A phenylalanine on a loop of the target, flanked by two tryptophans and a histidine, gives this site its aromatic character. The target is the E3 SUMO-protein ligase PIAS1 from the obscura subgroup, possibly just one domain of it, and the binder is a 67-residue helical minibinder. All structures here come from computer models, and the effects on binding are predicted from them rather than measured.

Target sequence: MTNQGGVTFGFISDQHPIINDMVNSIKKMVAAHSVQKCFLVNNTFAARPDVPNIMVSLNCPVNERKIKVPCRGLACTHFLCFDAAAYLVKSLCENRWTCPLCHKWTPFHELCIDGYFLHVLQSGLLEQLDFEIKVHRNGAWSVPGREYQSISYISA

Starting binder: MSEEKRKILERHKKNIRRSLEHMLERNGGKVDEWFTLFLKAQAEVLKEKMDEEDAEEGVKEMLKEVE

This is the structural model for those sequences.
């Protein structure tokens, strides 16, 4: 069973046209309000002064599959993301709009694209079975087991 | 409309009201195109939870929340 085969959470498929329209709206509507990931990296490591890096899952906590459209709420302070379509389907079917990571109320109009995760997912450096990355204090990221490869720096 | 369908509809109306009030508060009293999509999505959910006649009535009730 693949996550691209129209897996239904509840009774609305993540391939339903309305879900696609909502995802496209998030991509367009929140572009002007994109969260700068450097701020989130700094806050994450300030809370953990004794670690050199953190392991970050690329899988959505809602459907446990690799994120396609990395999404978060504007009020979220965590580094992790969820998949936009997965969140929309779950939230609509359950009539509950709460972030699966921090449990804050996260309505449709508060959703935005996470630019850092988008950069990682679009880097061309991930293989199909890469489900985690290391995020370092300077904001760079690497794939575990391939740290000797070039690490892309992200500044913003 | 059955009691169970009524409960479903009332939850949808609450979601619409809460989201509208929050957006109006933050967006200077303005509503934009995301709200239309949100309403359409709520209507699609109702159509999956009840028959066409009840869903049509429910959509009319949801629209009154934004008046």
């Amino acid at each position: 069973m693949t996550n691209q085969g129209g897996v239904t959470f509840g009774f609305i498929s993540d391939q339903h046209p309305i879900i696609n329209d909502m995802v496209n709206s998030i991509k367009k509507m929140v572009a002007a309000h994109s969260v700068q990931k450097c701020f989130l990296v700094n806050n994450t490591f300030a809370a953990r002064p004794d670690v050199p890096n953190i392991m970050v899952s690329l899988n959505c906590p809602v459907n446990e599959r690799k994120i396609k459209v990395p999404c978060r709420g504007l009020a979220c302070t965590h580094f992790l993301c969820f998949d936009a379509a997965a969140y929309l389907v779950k939230s609509l079917c359950e009539n509950r709009w709460t972030c699966p990571l921090c449990h804050k109320w996260t309505p449709f109009h508060e959703l935005c694209i996470d630019g850092y995760f988008l950069h990682v997912l679009q880097s061309g450096l991930l293989e199909q079975l890469d489900f985690e990355i290391k995020v370092h204090r300077n904001g760079a990221w690497s794939v575990p087991g391939r740290e000797y490869q070039s690490i892309s720096y992200i500044s913003a | 409309m059955s009691e169970e369908k009524r409960k479903i509809l009332e939850r949808h109306k609450k979601n619409i009201r809460r989201s509208l009030e929050h957006m109006l508060e933050r967006n200077g009293g303005k509503v934009d195109e995301w709200f239309t999509l949100f309403l359409k999505a709520q209507a699609e959910v109702l159509k999956e939870k009840m028959d066409e006649e009840d869903a049509e009535e429910g959509v009319k009730e949801m629209l009154k929340e934004v008046e």

The binder's first helix runs past target N95, W105, H109 and E110. Its second lies across that phenylalanine, F108, and continues over M22 and L92 toward F11. Each mutant is compared with the parent, meaning the best design so far.

We begin with F to W at position 38, where the binder's phenylalanine rests against target W97 and F108. Binding after this change is predicted to be reduced. Tryptophan keeps both partners, so perhaps its larger ring simply fits less comfortably.

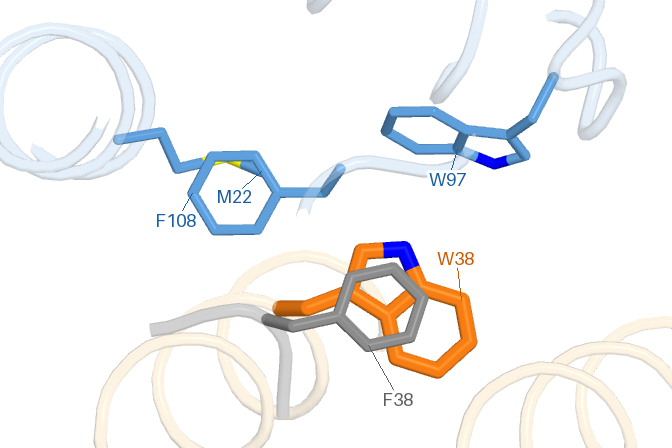
F to W at position 38 beside M22, W97 and F108, with the old side chain gray, the new one orange and target residues blue. Dashes in these pictures mark polar contacts in a single prediction; only those that persist from model to model count as bonds in the text.

Next is A to V at position 41, whose methyl group meets target M22 and L92. The predicted effect is a large decrease in binding. The model cannot place this mutant with confidence, which suggests that the helix sits too close here to admit a branched side chain.

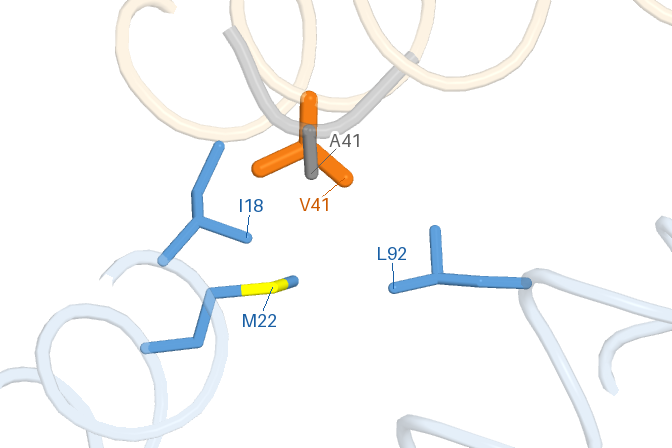
A to V at position 41, with target I18, M22 and L92.

H to V at position 22 replaces a histidine that touches target W105, H109 and E110 and hydrogen-bonds to H109. In the modelled complex, the mutant binds less favorably than the parent. Valine still touches W105 and H109, but its side chain cannot hydrogen-bond, a loss that new contacts elsewhere apparently fail to offset.

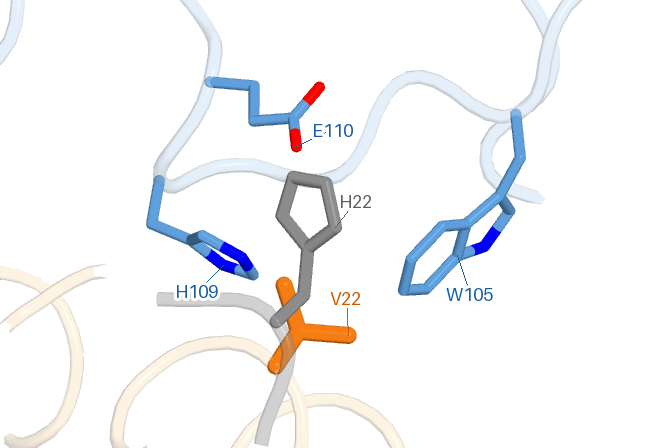
H to V at position 22, with target W105, H109 and E110.

E to V at position 44 alters a glutamate lying against target H16 and I18. Binding is predicted to improve, and this mutant becomes the parent. Valine has the same two neighbors, and probably suits them better because it spares a charge from being partly buried beside isoleucine.

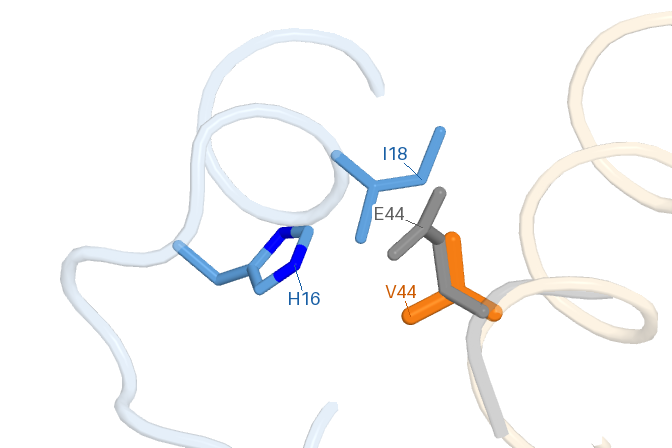
E to V at position 44, with target H16 and I18.

H to S at position 22 returns to the histidine beside target W105, H109 and E110. The computed effect is an increase in binding, so serine is carried forward. It touches W105 and retains the hydrogen bond to H109, while binder R26 trades its salt bridge with E110 for contact with H109. A small side chain that can still hydrogen-bond seems to suit this spot.

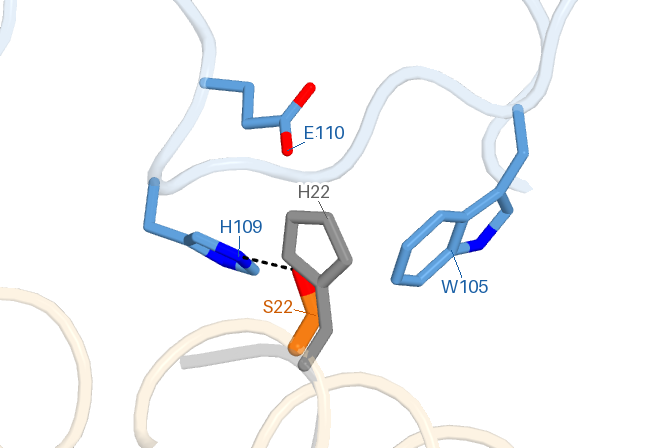
H to S at position 22, with target W105, H109 and E110.

One mutant pairs R to M at position 11 with L to D at position 37. The arginine hydrogen-bonds to the backbone of target E94 and N95, and the leucine contacts D21, M22 and F108. In the model, it binds far less favorably than the parent. Methionine only grazes N95, while aspartate keeps F108 and hydrogen-bonds to S25 but leaves M22. A negative charge near D21 and F108 may be costly, though the two changes cannot be separated.

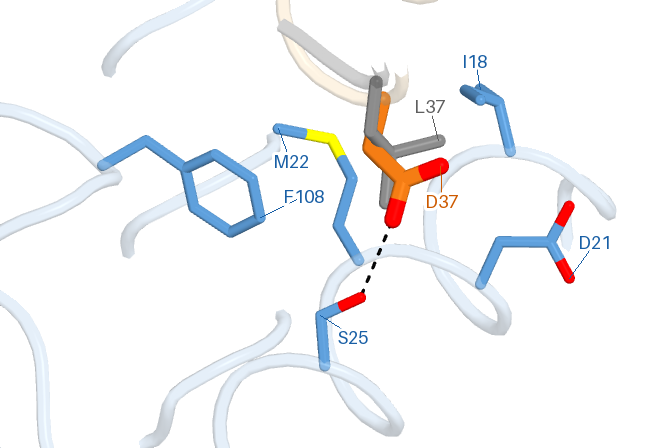
L to D at position 37, with target D21, M22, S25 and F108.

Q to M at position 42 changes a glutamine that only brushes target L92, N95 and W97. Predicted binding is greatly reduced. Methionine brushes L92 alone, and binder R26 loses its hold on H109. Such light local contacts do not readily explain so large a drop.

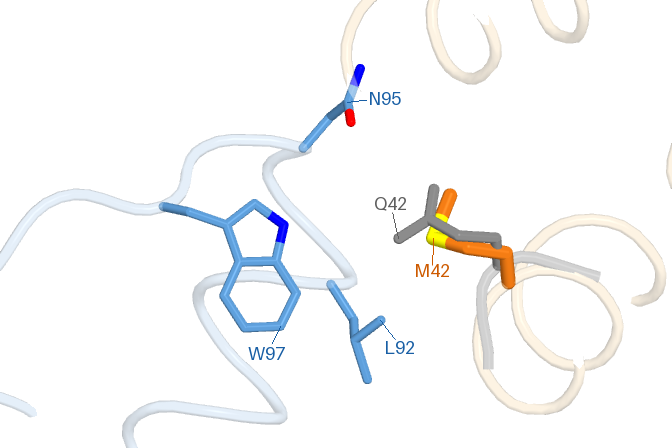
Q to M at position 42, with target L92, N95 and W97.

E to R at position 48 comes with K to A at position 49. The glutamate grazes target F11, and the lysine lies against it. The predicted result is a large decrease in binding. Arginine now covers F11 and alanine meets F9. Losing lysine's long chain against the ring may matter, but either change could be responsible.

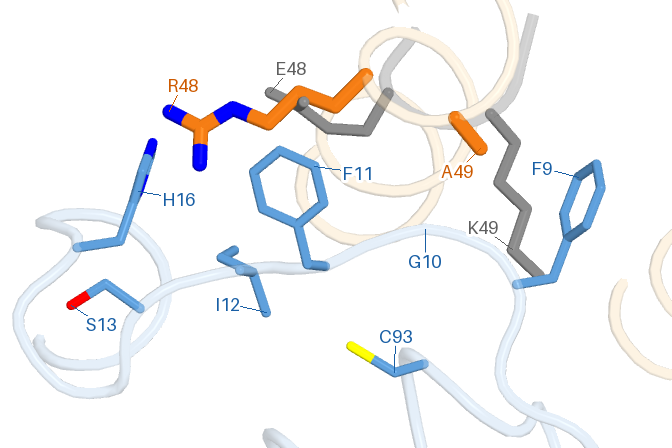
E to R at position 48 and K to A at position 49, with target F9, F11 and their neighbors.

L to F at position 37 is combined with V to M at position 45. The leucine contacts target D21, M22 and F108, and the valine contacts I12 and L92. The modelled mutant binds much less favorably than the parent. Methionine additionally reaches C93, while phenylalanine lies on D21 and S25, away from M22 and F108. Together, the bulkier residues may disturb a close hydrophobic fit.

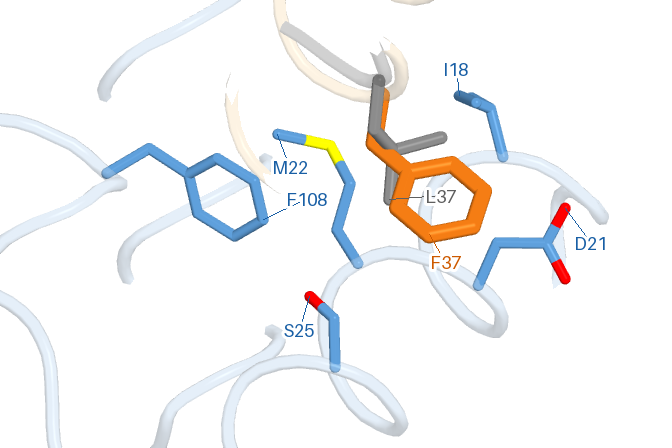
L to F at position 37, with target D21, M22, S25 and F108.

R to K at position 26 replaces an arginine that touches target H109 and hydrogen-bonds to its backbone. Binding is predicted to be about unchanged, and the parent stays. Lysine forms a salt bridge with E110 instead, apparently an even exchange.

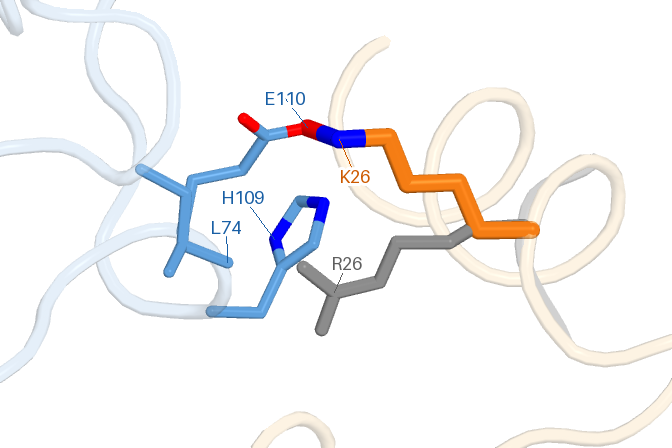
R to K at position 26, with target L74, H109 and E110.

L to I at position 37 arrives with A to K at position 41. Between them, the old residues touch target D21, M22, L92 and F108. The computed effect is a large loss of binding, and no reliable placement emerges. Crowding at position 41 would fit the earlier valine result, although isoleucine may also contribute.

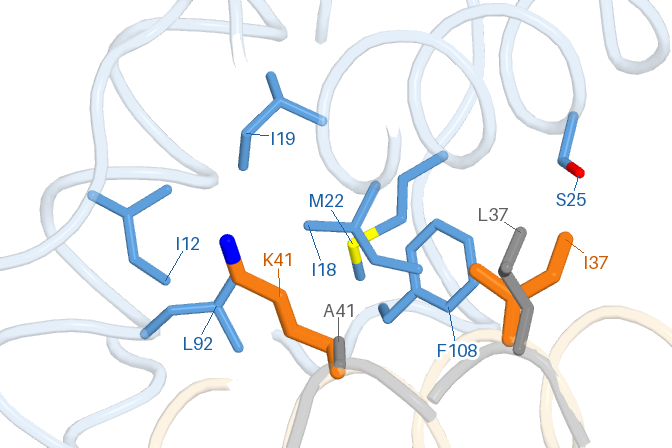
A to K at position 41 and L to I at position 37, laid onto the earlier design's pose, with target M22, L92 and F108.

F to W at position 38, the phenylalanine against target W97 and F108, is now tried in a parent carrying S22 and V44. In the model, this mutant binds far less favorably. Both aromatic partners again remain, but binder R26 stops leaning on H109. The extra bulk may shift the binder slightly.

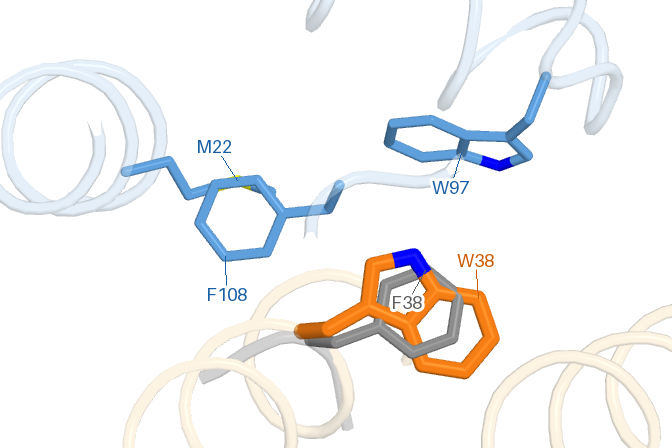
F to W at position 38, with target M22, W97 and F108.

S to R at position 22 changes the serine that touches target W105 and hydrogen-bonds to H109. Binding is expected to be greatly reduced. Arginine keeps W105 but loses the hydrogen bond, and binder R26 no longer lies on H109. Both disfavored substitutions at position 22 lack that bond, which strengthens the case that it matters.

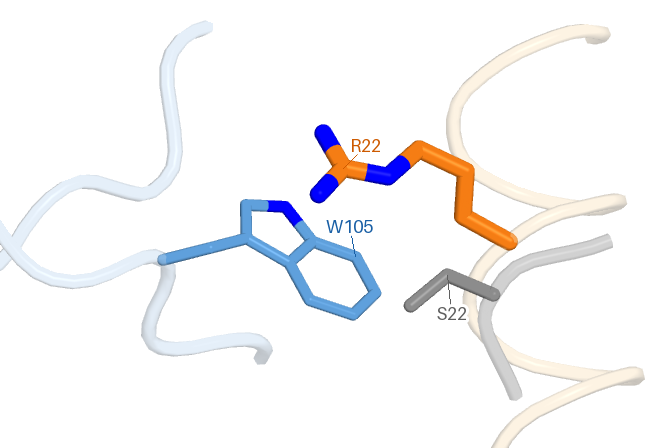
S to R at position 22, with the old binder laid onto the new pose beside target W105.

F to I at position 38 again replaces the ring beside target W97 and F108. The predicted effect is a decrease in binding. Isoleucine touches both, but has no flat aromatic face. Since tryptophan also fares worse, the site probably selects for phenylalanine's particular size and shape.

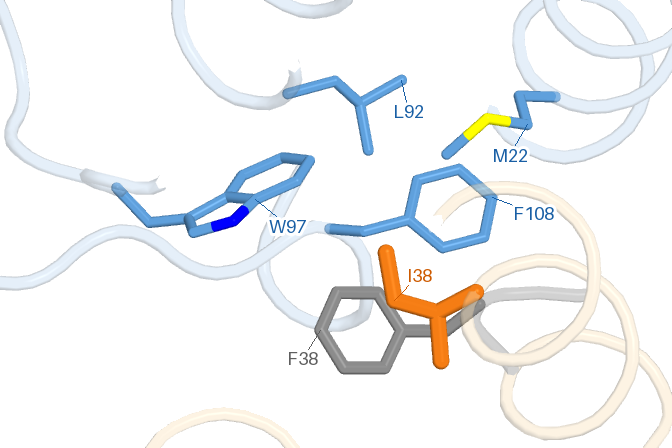
F to I at position 38, with target M22, L92, W97 and F108.

R to Y at position 18 replaces an arginine resting on target W105. The modelled mutant binds far less favorably than the parent. Tyrosine hardly reaches the tryptophan. Arginine's flexibility, and perhaps the attraction between a positive charge and an aromatic ring, may be what is lost.

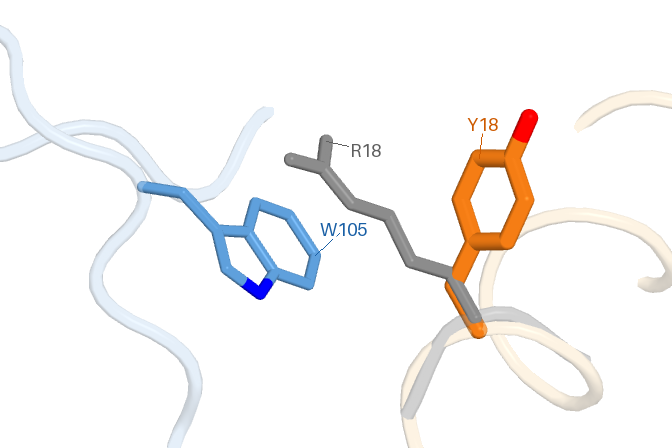
R to Y at position 18, with target W105.

R to E at position 11 is paired with W to R at position 34. The arginine hydrogen-bonds to the backbone of target E94 and N95, and the tryptophan spans S25, I26, M29, F108 and H109. Binding is predicted to improve, and both changes enter the parent. E11 only skims N95, while R34 keeps F108 and H109 and hydrogen-bonds to the H109 backbone. Binder R26 gives up its own bond to that backbone and pairs with E110. This arrangement may anchor the loop better, but neither change is tested alone.

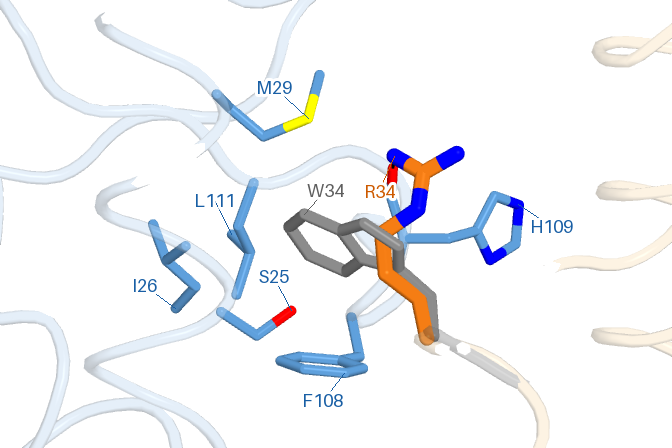
W to R at position 34, with target S25, I26, M29, F108 and H109.

E to R at position 33 replaces a glutamate in a salt bridge with target K28. The computed binding shows essentially no change, so the parent is kept. Arginine finds no lasting partner, suggesting that the bridge contributes little.

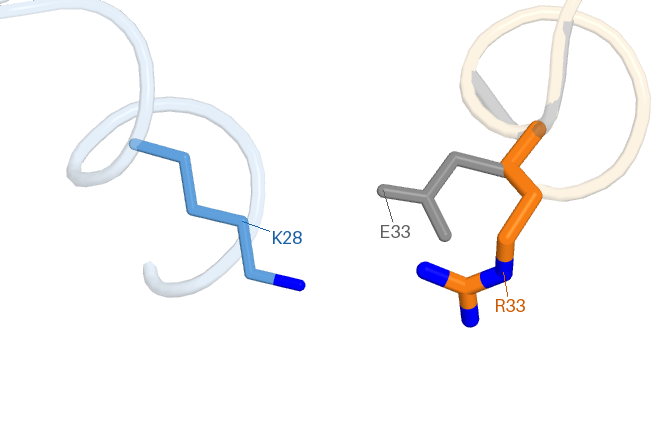
E to R at position 33, with target K28.

K to R at position 40 changes a lysine that just grazes target I18. In the model, the mutant binds about as favorably as the parent and is not adopted. Arginine lies against I18 and forms a salt bridge with D21, a gain perhaps offset by stripping water from the charges.

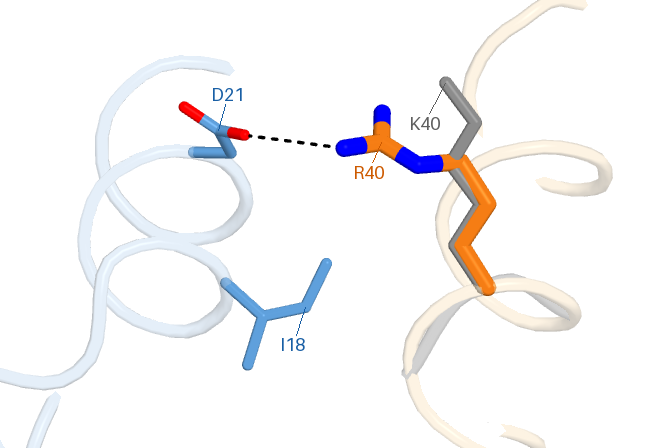
K to R at position 40, with target I18 and D21.

The best design therefore carries E11, S22, R34 and V44. It is predicted to bind far better than the starting binder, and its interface is modelled with confidence.

Final binder: MSEEKRKILEEHKKNIRRSLESMLERNGGKVDERFTLFLKAQAVVLKEKMDEEDAEEGVKEMLKEVE

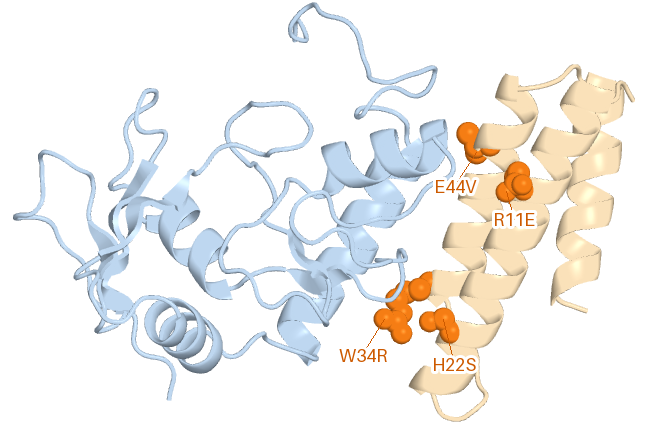
The whole final complex, with the target pale blue, the binder pale orange and the side chains that differ from the start as orange spheres.

Against this target, the predictions favor a closely fitted hydrophobic face on the second helix: phenylalanine at binder position 38 against W97 and F108, alanine at 41 against M22 and L92, and valine rather than glutamate at 44 beside H16. Leucine at 37, valine at 45 and the residues meeting F11 are best retained too, though that evidence comes only from paired changes.

Around the target loop, they favor polar partners: arginine at binder position 18 on W105, a small hydrogen-bonding residue at 22 for H109, and arginine or lysine at 26 near E110. Arginine at 34 is favored in combination with glutamate at 11. They argue against added bulk at 38 or 41, losing the hydrogen bond at 22, and methionine in place of glutamine at 42. Salt bridges to target K28 or D21 offer little predicted benefit.